The target was an ATP-grasp domain-containing protein from Corynebacterium.

Target sequence: MNIEGTCPLPVKPGMTVNQATKACYDSELGADTYEEQFEGWVDIETLEPGDPGRKVVCCVEDGKCVTVEMKYMEAPITDTCYGVDLNRRPAETAQESTERIAKELQSQGIRTEINDFLILLPDQLVAIEVNECVAWFDPAHWSLEDFLDTSYLA

Starting nanobody, numbered sequentially along the chain: QVQLQESGGGLVQAGGSLRLTCALSERDDDISLLGWFRQPPGKEREFVASLFVSNDVTHYTDSVKGRFTISRDNAENTLYLQMNSLKTEDTAVYYCAASYLAFPKSQSGFDYWGQGTQVTVSS

Backbone model:
């Protein structure tokens, strides 16, 4: 699928755990869900015929999915972001792939920042770890300043 | 389920070095992030360092940059923290942790924690 800022998954940023679970169920997807309620995450697996293997993991705050992470479990990745291939090239380091993909997004006029090995799309509140995951941040929960802070401090 | 066990803590003089080891009881290919945290006496637990499993990219809190190194040995399923040029301010219980999230944004996003190992830096 092609990712263009809006979360294309049945699970969306801002959903409650119950809404996210129901969304997976209503989409006729196999879903294994468990939660550490009050510790802030949900592991929701979605299985689709012909998919390269994707896993959805949510960061939960106050019973809501404040981030939705889509993890790629198998290579090659078939998804694109604004038409840009999200695969790491065999001859590239992780940093080289990150810089190449960020430059491709920038060339399309998409505001793009790199923080270490993370590609940040501030206008969309989307974060990308090349070859690994795409994350959508709930704009009702995250300020732009908090989104851009990748320090992972508690 | 994965269990984490720290070792290598102890008493050391300021300016000295220690290497902490975190043994993971089994391989879990879904883990995205490994980290070290510490709890100084009378303070809340704080972030020290993290490592992305996918590409071994590391992050450090400012107070340890250039002195501490996080690394791992995937074959032995272990995480390390090399601590050099230790200061009395580094005195704490050190915890290793693992997360299924790449962007946990808080300690509550870490799924597995070790029991902790004491590091004491004397002047």
């Amino acid at each position: 699928m092609n990712i263009e800022g809006t979360c294309p998954l049945p699970v969306k940023p801002g959903m409650t755990v119950n809404q996210a679970t129901k969304a997976c169920y209503d989409s006729e997807l196999g879903a294994d869900t468990y939660e550490e309620q009050f510790e802030g995450w949900v592991d929701i697996e979605t299985l689709e015929p012909g998919d390269p293997g994707r896993k959805v993991v949510c960061c939960v705050e106050d019973g809501k999915c404040v981030t939705v992470e889509m993890k790629y479990m198998e290579a090659p990745i078939t998804d694109t972001c604004y038409g840009v291939d999200l695969n790491r090239r065999p001859a590239e380091t992780a940093q080289e792939s990150t810089e190449r993909i960020a430059k491709e997004l920038q060339s399309q006029g998409i505001r793009t920042e790199i923080n270490d090995f993370l590609i940040l799309l501030p206008d969309q509140l989307v974060a990308i770890e090349v070859n690994e995951c795409v994350a959508w941040f709930d704009p009702a929960h995250w300020s732009l300043e908090d989104f851009l802070d990748t320090s992972y401090l508690a | 389920q994965v269990q984490l066990q720290e070792s290598g803590g102890g008493l050391v003089q300021a300016g000295g070095s220690l290497r902490l080891t975190c043994a993971l009881s089994e391989r879990d290919d879904d883990i995205s992030l490994l980290g070290w945290f510490r709890q100084p006496p009378g303070k809340e637990r704080e972030f020290v360092a993290s490592l992305f499993v996918s590409n071994d990219v590391t992050h450090y809190t400012d107070s340890v940059k250039g002195r501490f190194t996080i690394s791992r040995d995937n074959a032995e399923n272990t995480l390390y923290l090399q601590m050099n040029s230790l200061k009395t301010e580094d005195t704490a219980v050190y915890y290793c942790a693992a997360s299924y999230l790449a962007f946990p944004k808080s300690q509550s996003g870490f799924d597995y924690w070790g029991q902790g190992t004491q590091v004491t830096v004397s002047s």

All structures and binding outcomes here were computed, not measured.

## Trial 1: Asp30Trp

In the binder's CDR1, Asp30 formed a salt bridge with target Lys55 and a backbone hydrogen bond to Lys71, but lay near Glu45. My read on the Asp30Trp prediction: probably no real difference in affinity. Tryptophan kept the backbone bond and rested against Lys55, so losing an attraction and a repulsion together may have evened out. Asp30 stayed.

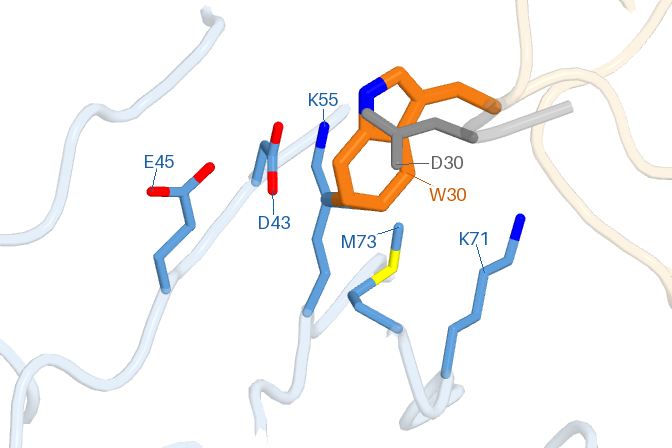
Asp30Trp near target Glu45, Lys55 and Lys71, with the old side chain gray, the new one orange and target residues blue. Throughout, dashed lines are the polar contacts of just the one model drawn; the text follows the consensus of the predictions, so the two can differ.

## Trial 2: Ser54Arg/Tyr100Trp

Binder Ser54, in CDR2, hydrogen-bonded to target Glu129 and touched Glu132. Tyr100, in CDR3, lay against target Trp41 and bonded through its backbone to Lys71. When modeled, the pair appeared to impair binding and was discarded. No reliable placement emerged, and neither mutation could be blamed individually.

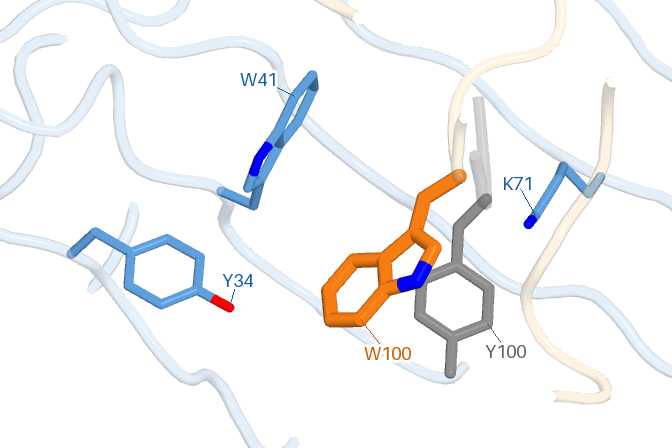
Tyr100Trp beside target Tyr34, Trp41 and Lys71.

## Trial 3: Tyr100Glu

Binder Tyr100, with its contacts to target Trp41 and Lys71, was next changed alone. Tyr100Glu was predicted to be a large improvement and became the best design so far. Glutamate kept both contacts and added a salt bridge to target Lys55, which probably outweighed its closeness to the like-charged Asp43. Elsewhere, binder Leu101 reached Trp41, while Lys105 lost hydrogen bonds to the target backbone.

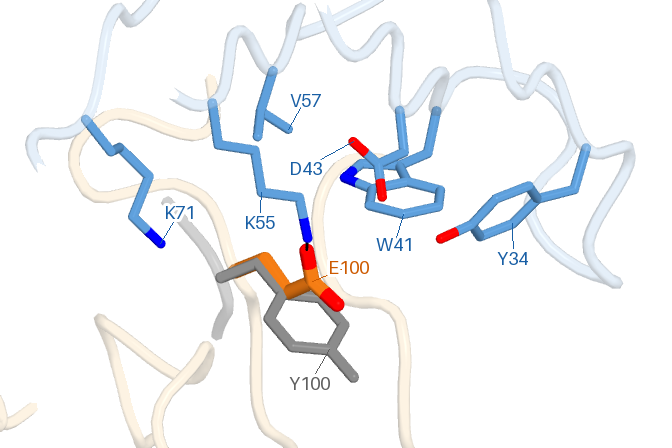
Tyr100Glu among target Trp41, Asp43, Lys55 and Lys71.

## Trial 4: Ser54Asp

Binder Ser54 still hydrogen-bonded to target Glu129, beside Glu132. I read Ser54Asp as a large loss in predicted affinity, and serine stayed. The variant could not be positioned with confidence, but a carboxylate between two glutamates would be expected to suffer repulsion.

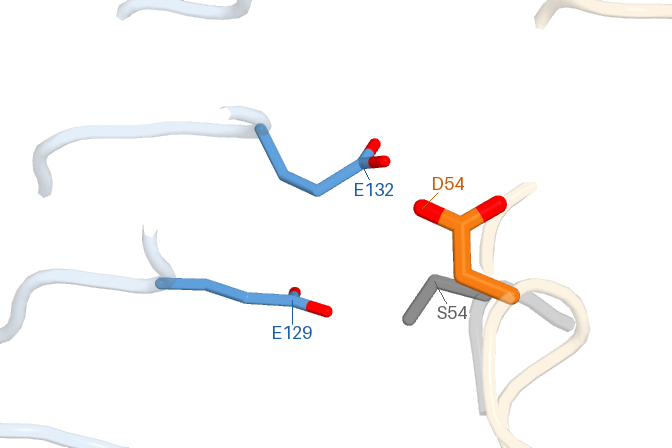
Ser54Asp laid onto the earlier design's pose, near target Glu129 and Glu132.

## Trial 5: Ala102Tyr

In CDR3, binder Ala102 made a backbone hydrogen bond to Glu69, on a target strand. Modeling suggested that Ala102Tyr greatly impaired binding, so it was dropped. There was no trustworthy structure to inspect, though a backbone held so close to the target may leave little room for an aromatic ring.

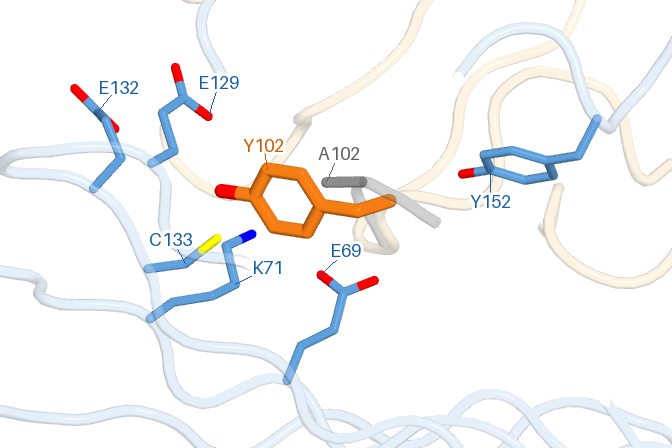
Ala102Tyr laid onto the earlier design's pose, near target Glu69, Cys133 and Tyr152.

## Trial 6: Ser106Pro

Binder Ser106, also in CDR3, hydrogen-bonded to target Glu61. Ser106Pro was a large predicted regression from the best design so far and was rejected. The binding arrangement was left uncertain. Proline cannot donate a hydrogen bond and restricts the backbone, and either property could have hurt.

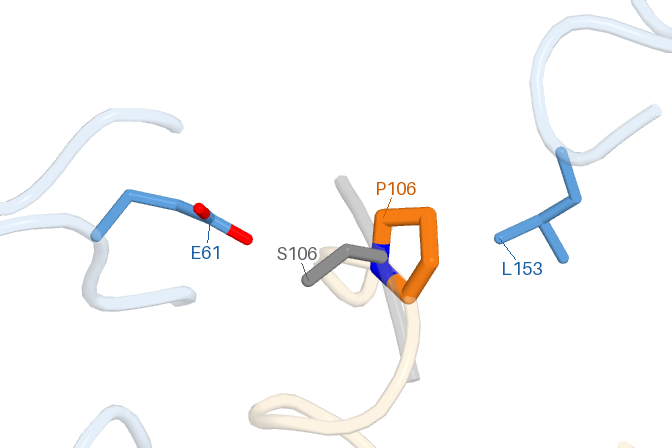
Ser106Pro laid onto the earlier design's pose, near target Glu61 and Leu153.

## Trial 7: Ser54Val

Valine was next to replace binder Ser54, the hydrogen-bond partner of target Glu129. My read on Ser54Val: a loss in predicted affinity, so serine remained. Valine touched Glu129 and Glu132 without bonding to either, and the binder shifted. Together with the aspartate result, this suggested that the acidic pair preferred a small, neutral hydrogen-bond donor here.

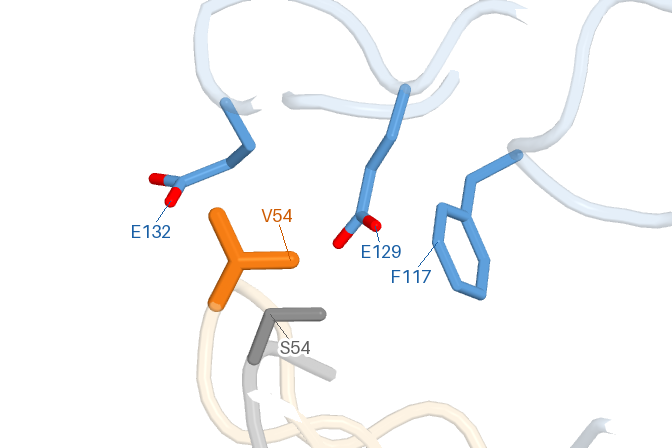
Ser54Val beside target Phe117, Glu129 and Glu132.

## Trial 8: Ser106Tyr

Binder Ser106, which bonded to target Glu61, was changed to tyrosine. In the model, this appeared to weaken binding, and it was not kept. Tyrosine lay against target Glu61 and Trp142 and hydrogen-bonded to His141, but the binder moved and its His59 lost touch with Thr150 and Ser151. Like proline, tyrosine gave up the serine's bond to Glu61, which the new contacts apparently could not replace.

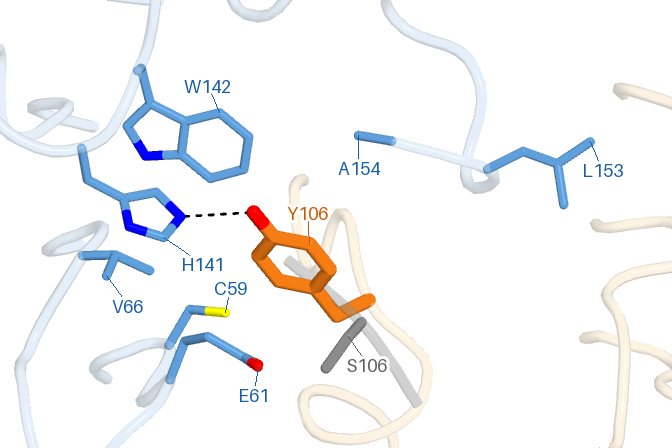
Ser106Tyr near target Glu61, His141 and Trp142.

## Trial 9: Phe110Leu

In CDR3, binder Phe110 rested on target Leu153. Phe110Leu was predicted to be level with the best design so far, so phenylalanine stayed. Leucine only grazed Leu153, suggesting that close packing here contributed little.

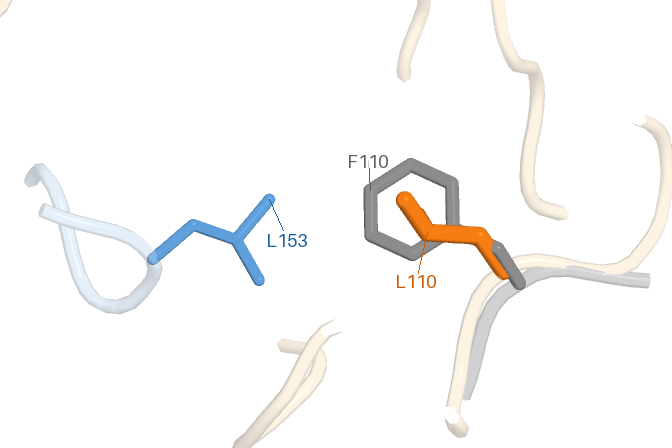
Phe110Leu beside target Leu153.

## Trial 10: Asp111Asn

Binder Asp111, late in CDR3, lay against target Trp41 and hydrogen-bonded to it. I read Asp111Asn as a gain in predicted affinity, and it was carried forward. Asparagine kept the packing, although this model lacked the hydrogen bond. The contacts alone did not explain the gain, but shedding a negative charge while keeping the same shape may have suited this acidic target.

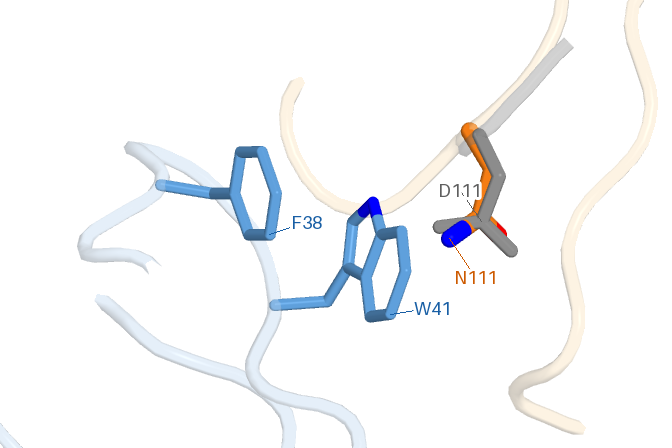
Asp111Asn near target Phe38 and Trp41.

## Trial 11: Lys105Tyr

Binder Lys105, in CDR3, touched target Glu61, Val66 and Trp142. As modeled, Lys105Tyr appeared to impair binding severely and was discarded. Tyrosine sat instead among target Thr67, Phe137, Trp142 and Tyr152, while binder Asn55 and Pro104 lost hydrogen bonds to Glu129 and Tyr152. A flexible, positive side chain probably suited the area near Glu61 better than a rigid ring.

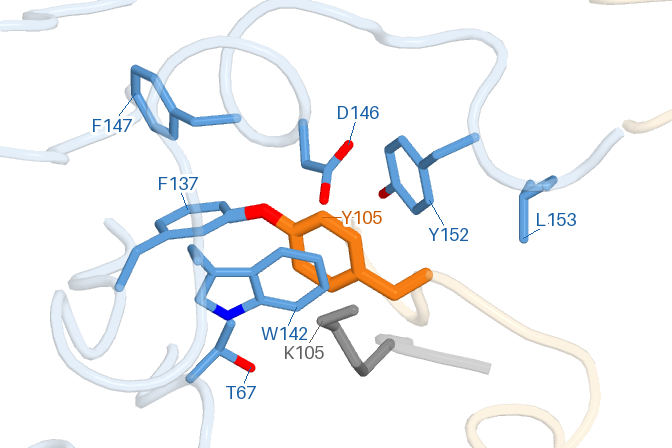
Lys105Tyr among target Thr67, Phe137, Trp142 and Tyr152.

## Trial 12: Asn55Thr

In CDR2, binder Asn55 touched target Phe117 and hydrogen-bonded to Glu129. Asn55Thr brought no predicted change from the best design so far and was set aside. Threonine kept only the Phe117 contact, so this particular bond to Glu129 seemed dispensable.

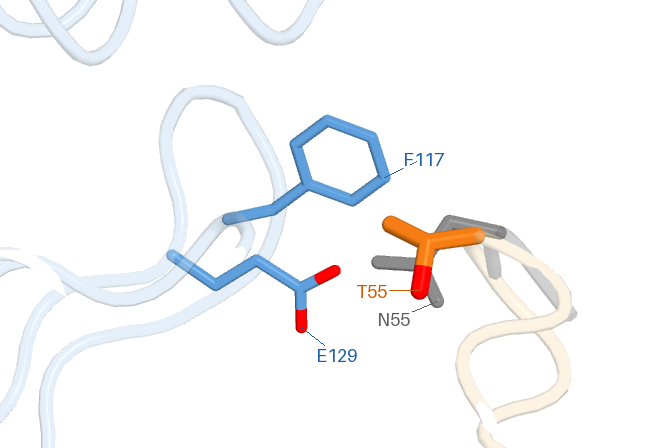
Asn55Thr near target Phe117 and Glu129.

## Trial 13: Asn111Ile

Binder Asn111 lay against target Trp41. My read on Asn111Ile: a loss in predicted affinity, so asparagine stayed. Isoleucine left Trp41 for target Tyr34 and Gln37. Being uncharged was evidently not enough, and the position probably also needed a polar side chain that stayed on Trp41.

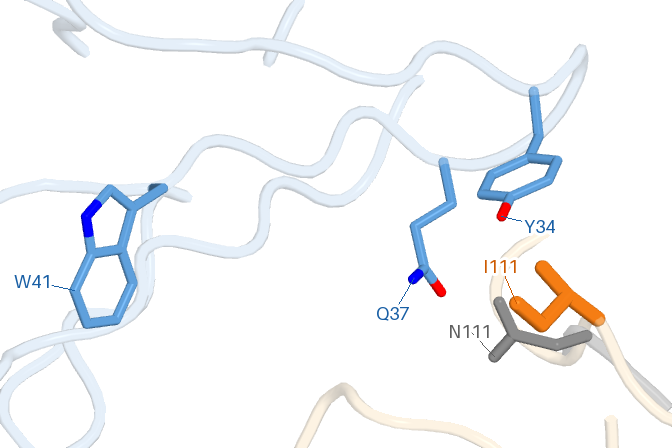
Asn111Ile near target Tyr34, Gln37 and Trp41.

## Trial 14: Phe52Arg/Asn55Thr

Binder Phe52 and Asn55, both in CDR2, touched target Phe117, and Asn55 also bonded to Glu129. Modeled together, the mutations appeared to enhance binding, and both entered the best design so far. Arg52 formed a salt bridge with Glu129, while Thr55 remained against Phe117. Because Asn55Thr alone had made no real difference, the arginine and its charge pairing were the likely source of the gain.

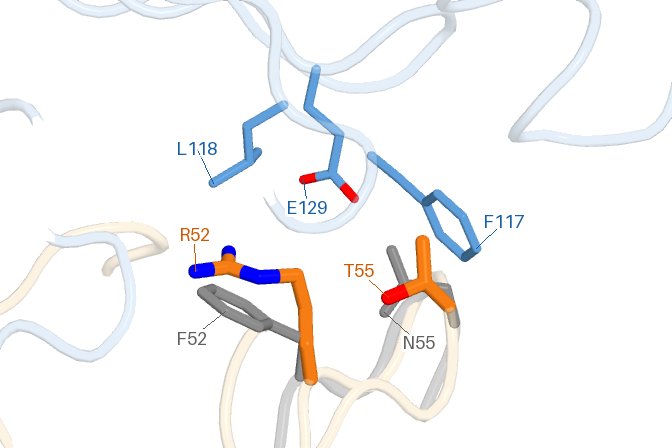
Phe52Arg/Asn55Thr near target Phe117, Leu118 and Glu129.

## Trial 15: Leu101Ala/Gly109His

In CDR3, binder Leu101 covered target Trp41, Val57, Cys58, Cys59 and Glu69, whereas Gly109 only brushed Gly40 and Trp41. The pair was predicted to be about equal to the best design so far and was not adopted. Alanine surrendered most of leucine's packing, while histidine reached target Gly40, Cys59 and Trp142 and hydrogen-bonded to Glu61. A loss and a gain may have canceled, but neither mutation was tried alone.

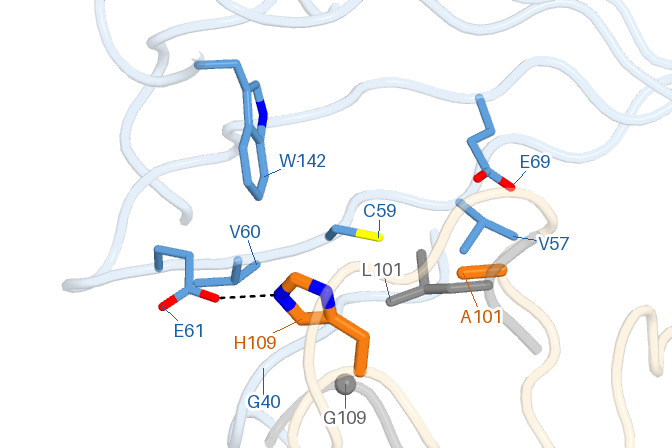
Leu101Ala/Gly109His near target Val57, Cys59, Glu61, Glu69 and Trp142.

## The resulting design

The best design overall carried Phe52Arg/Asn55Thr/Tyr100Glu/Asp111Asn. It had a confidently modeled interface and was predicted to bind far better than the starting nanobody.

Final sequence: QVQLQESGGGLVQAGGSLRLTCALSERDDDISLLGWFRQPPGKEREFVASLRVSTDVTHYTDSVKGRFTISRDNAENTLYLQMNSLKTEDTAVYYCAASELAFPKSQSGFNYWGQGTQVTVSS

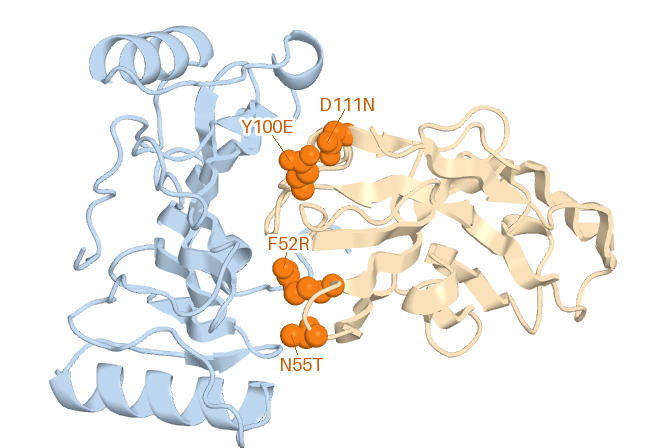
The whole final complex, with the target pale blue, the binder pale orange and the side chains that differ from the start as orange spheres.

## What the target wanted

The predictions favored matching local charges: binder Glu100 facing target Lys55, and binder Arg52 facing target Glu129. They also favored serines at binder positions 54 and 106, bonding to Glu129 and Glu61, along with a small residue at 102, lysine at 105 and a neutral amide at 111 against target Trp41.

These surrounded a CDR3 core in which Ala102 and Phe103 bonded through their backbones to target Glu69. Binder Phe103, never varied, sat among target Leu118, Ala127, Ala135, Phe137 and Tyr152. Binder positions 30, 55 and 110 tolerated the replacements tried.

The changes to avoid, by these predictions, were acidic or hydrophobic residues at binder position 54, tyrosine at 102, 105 or 106, proline at 106 and isoleucine at 111.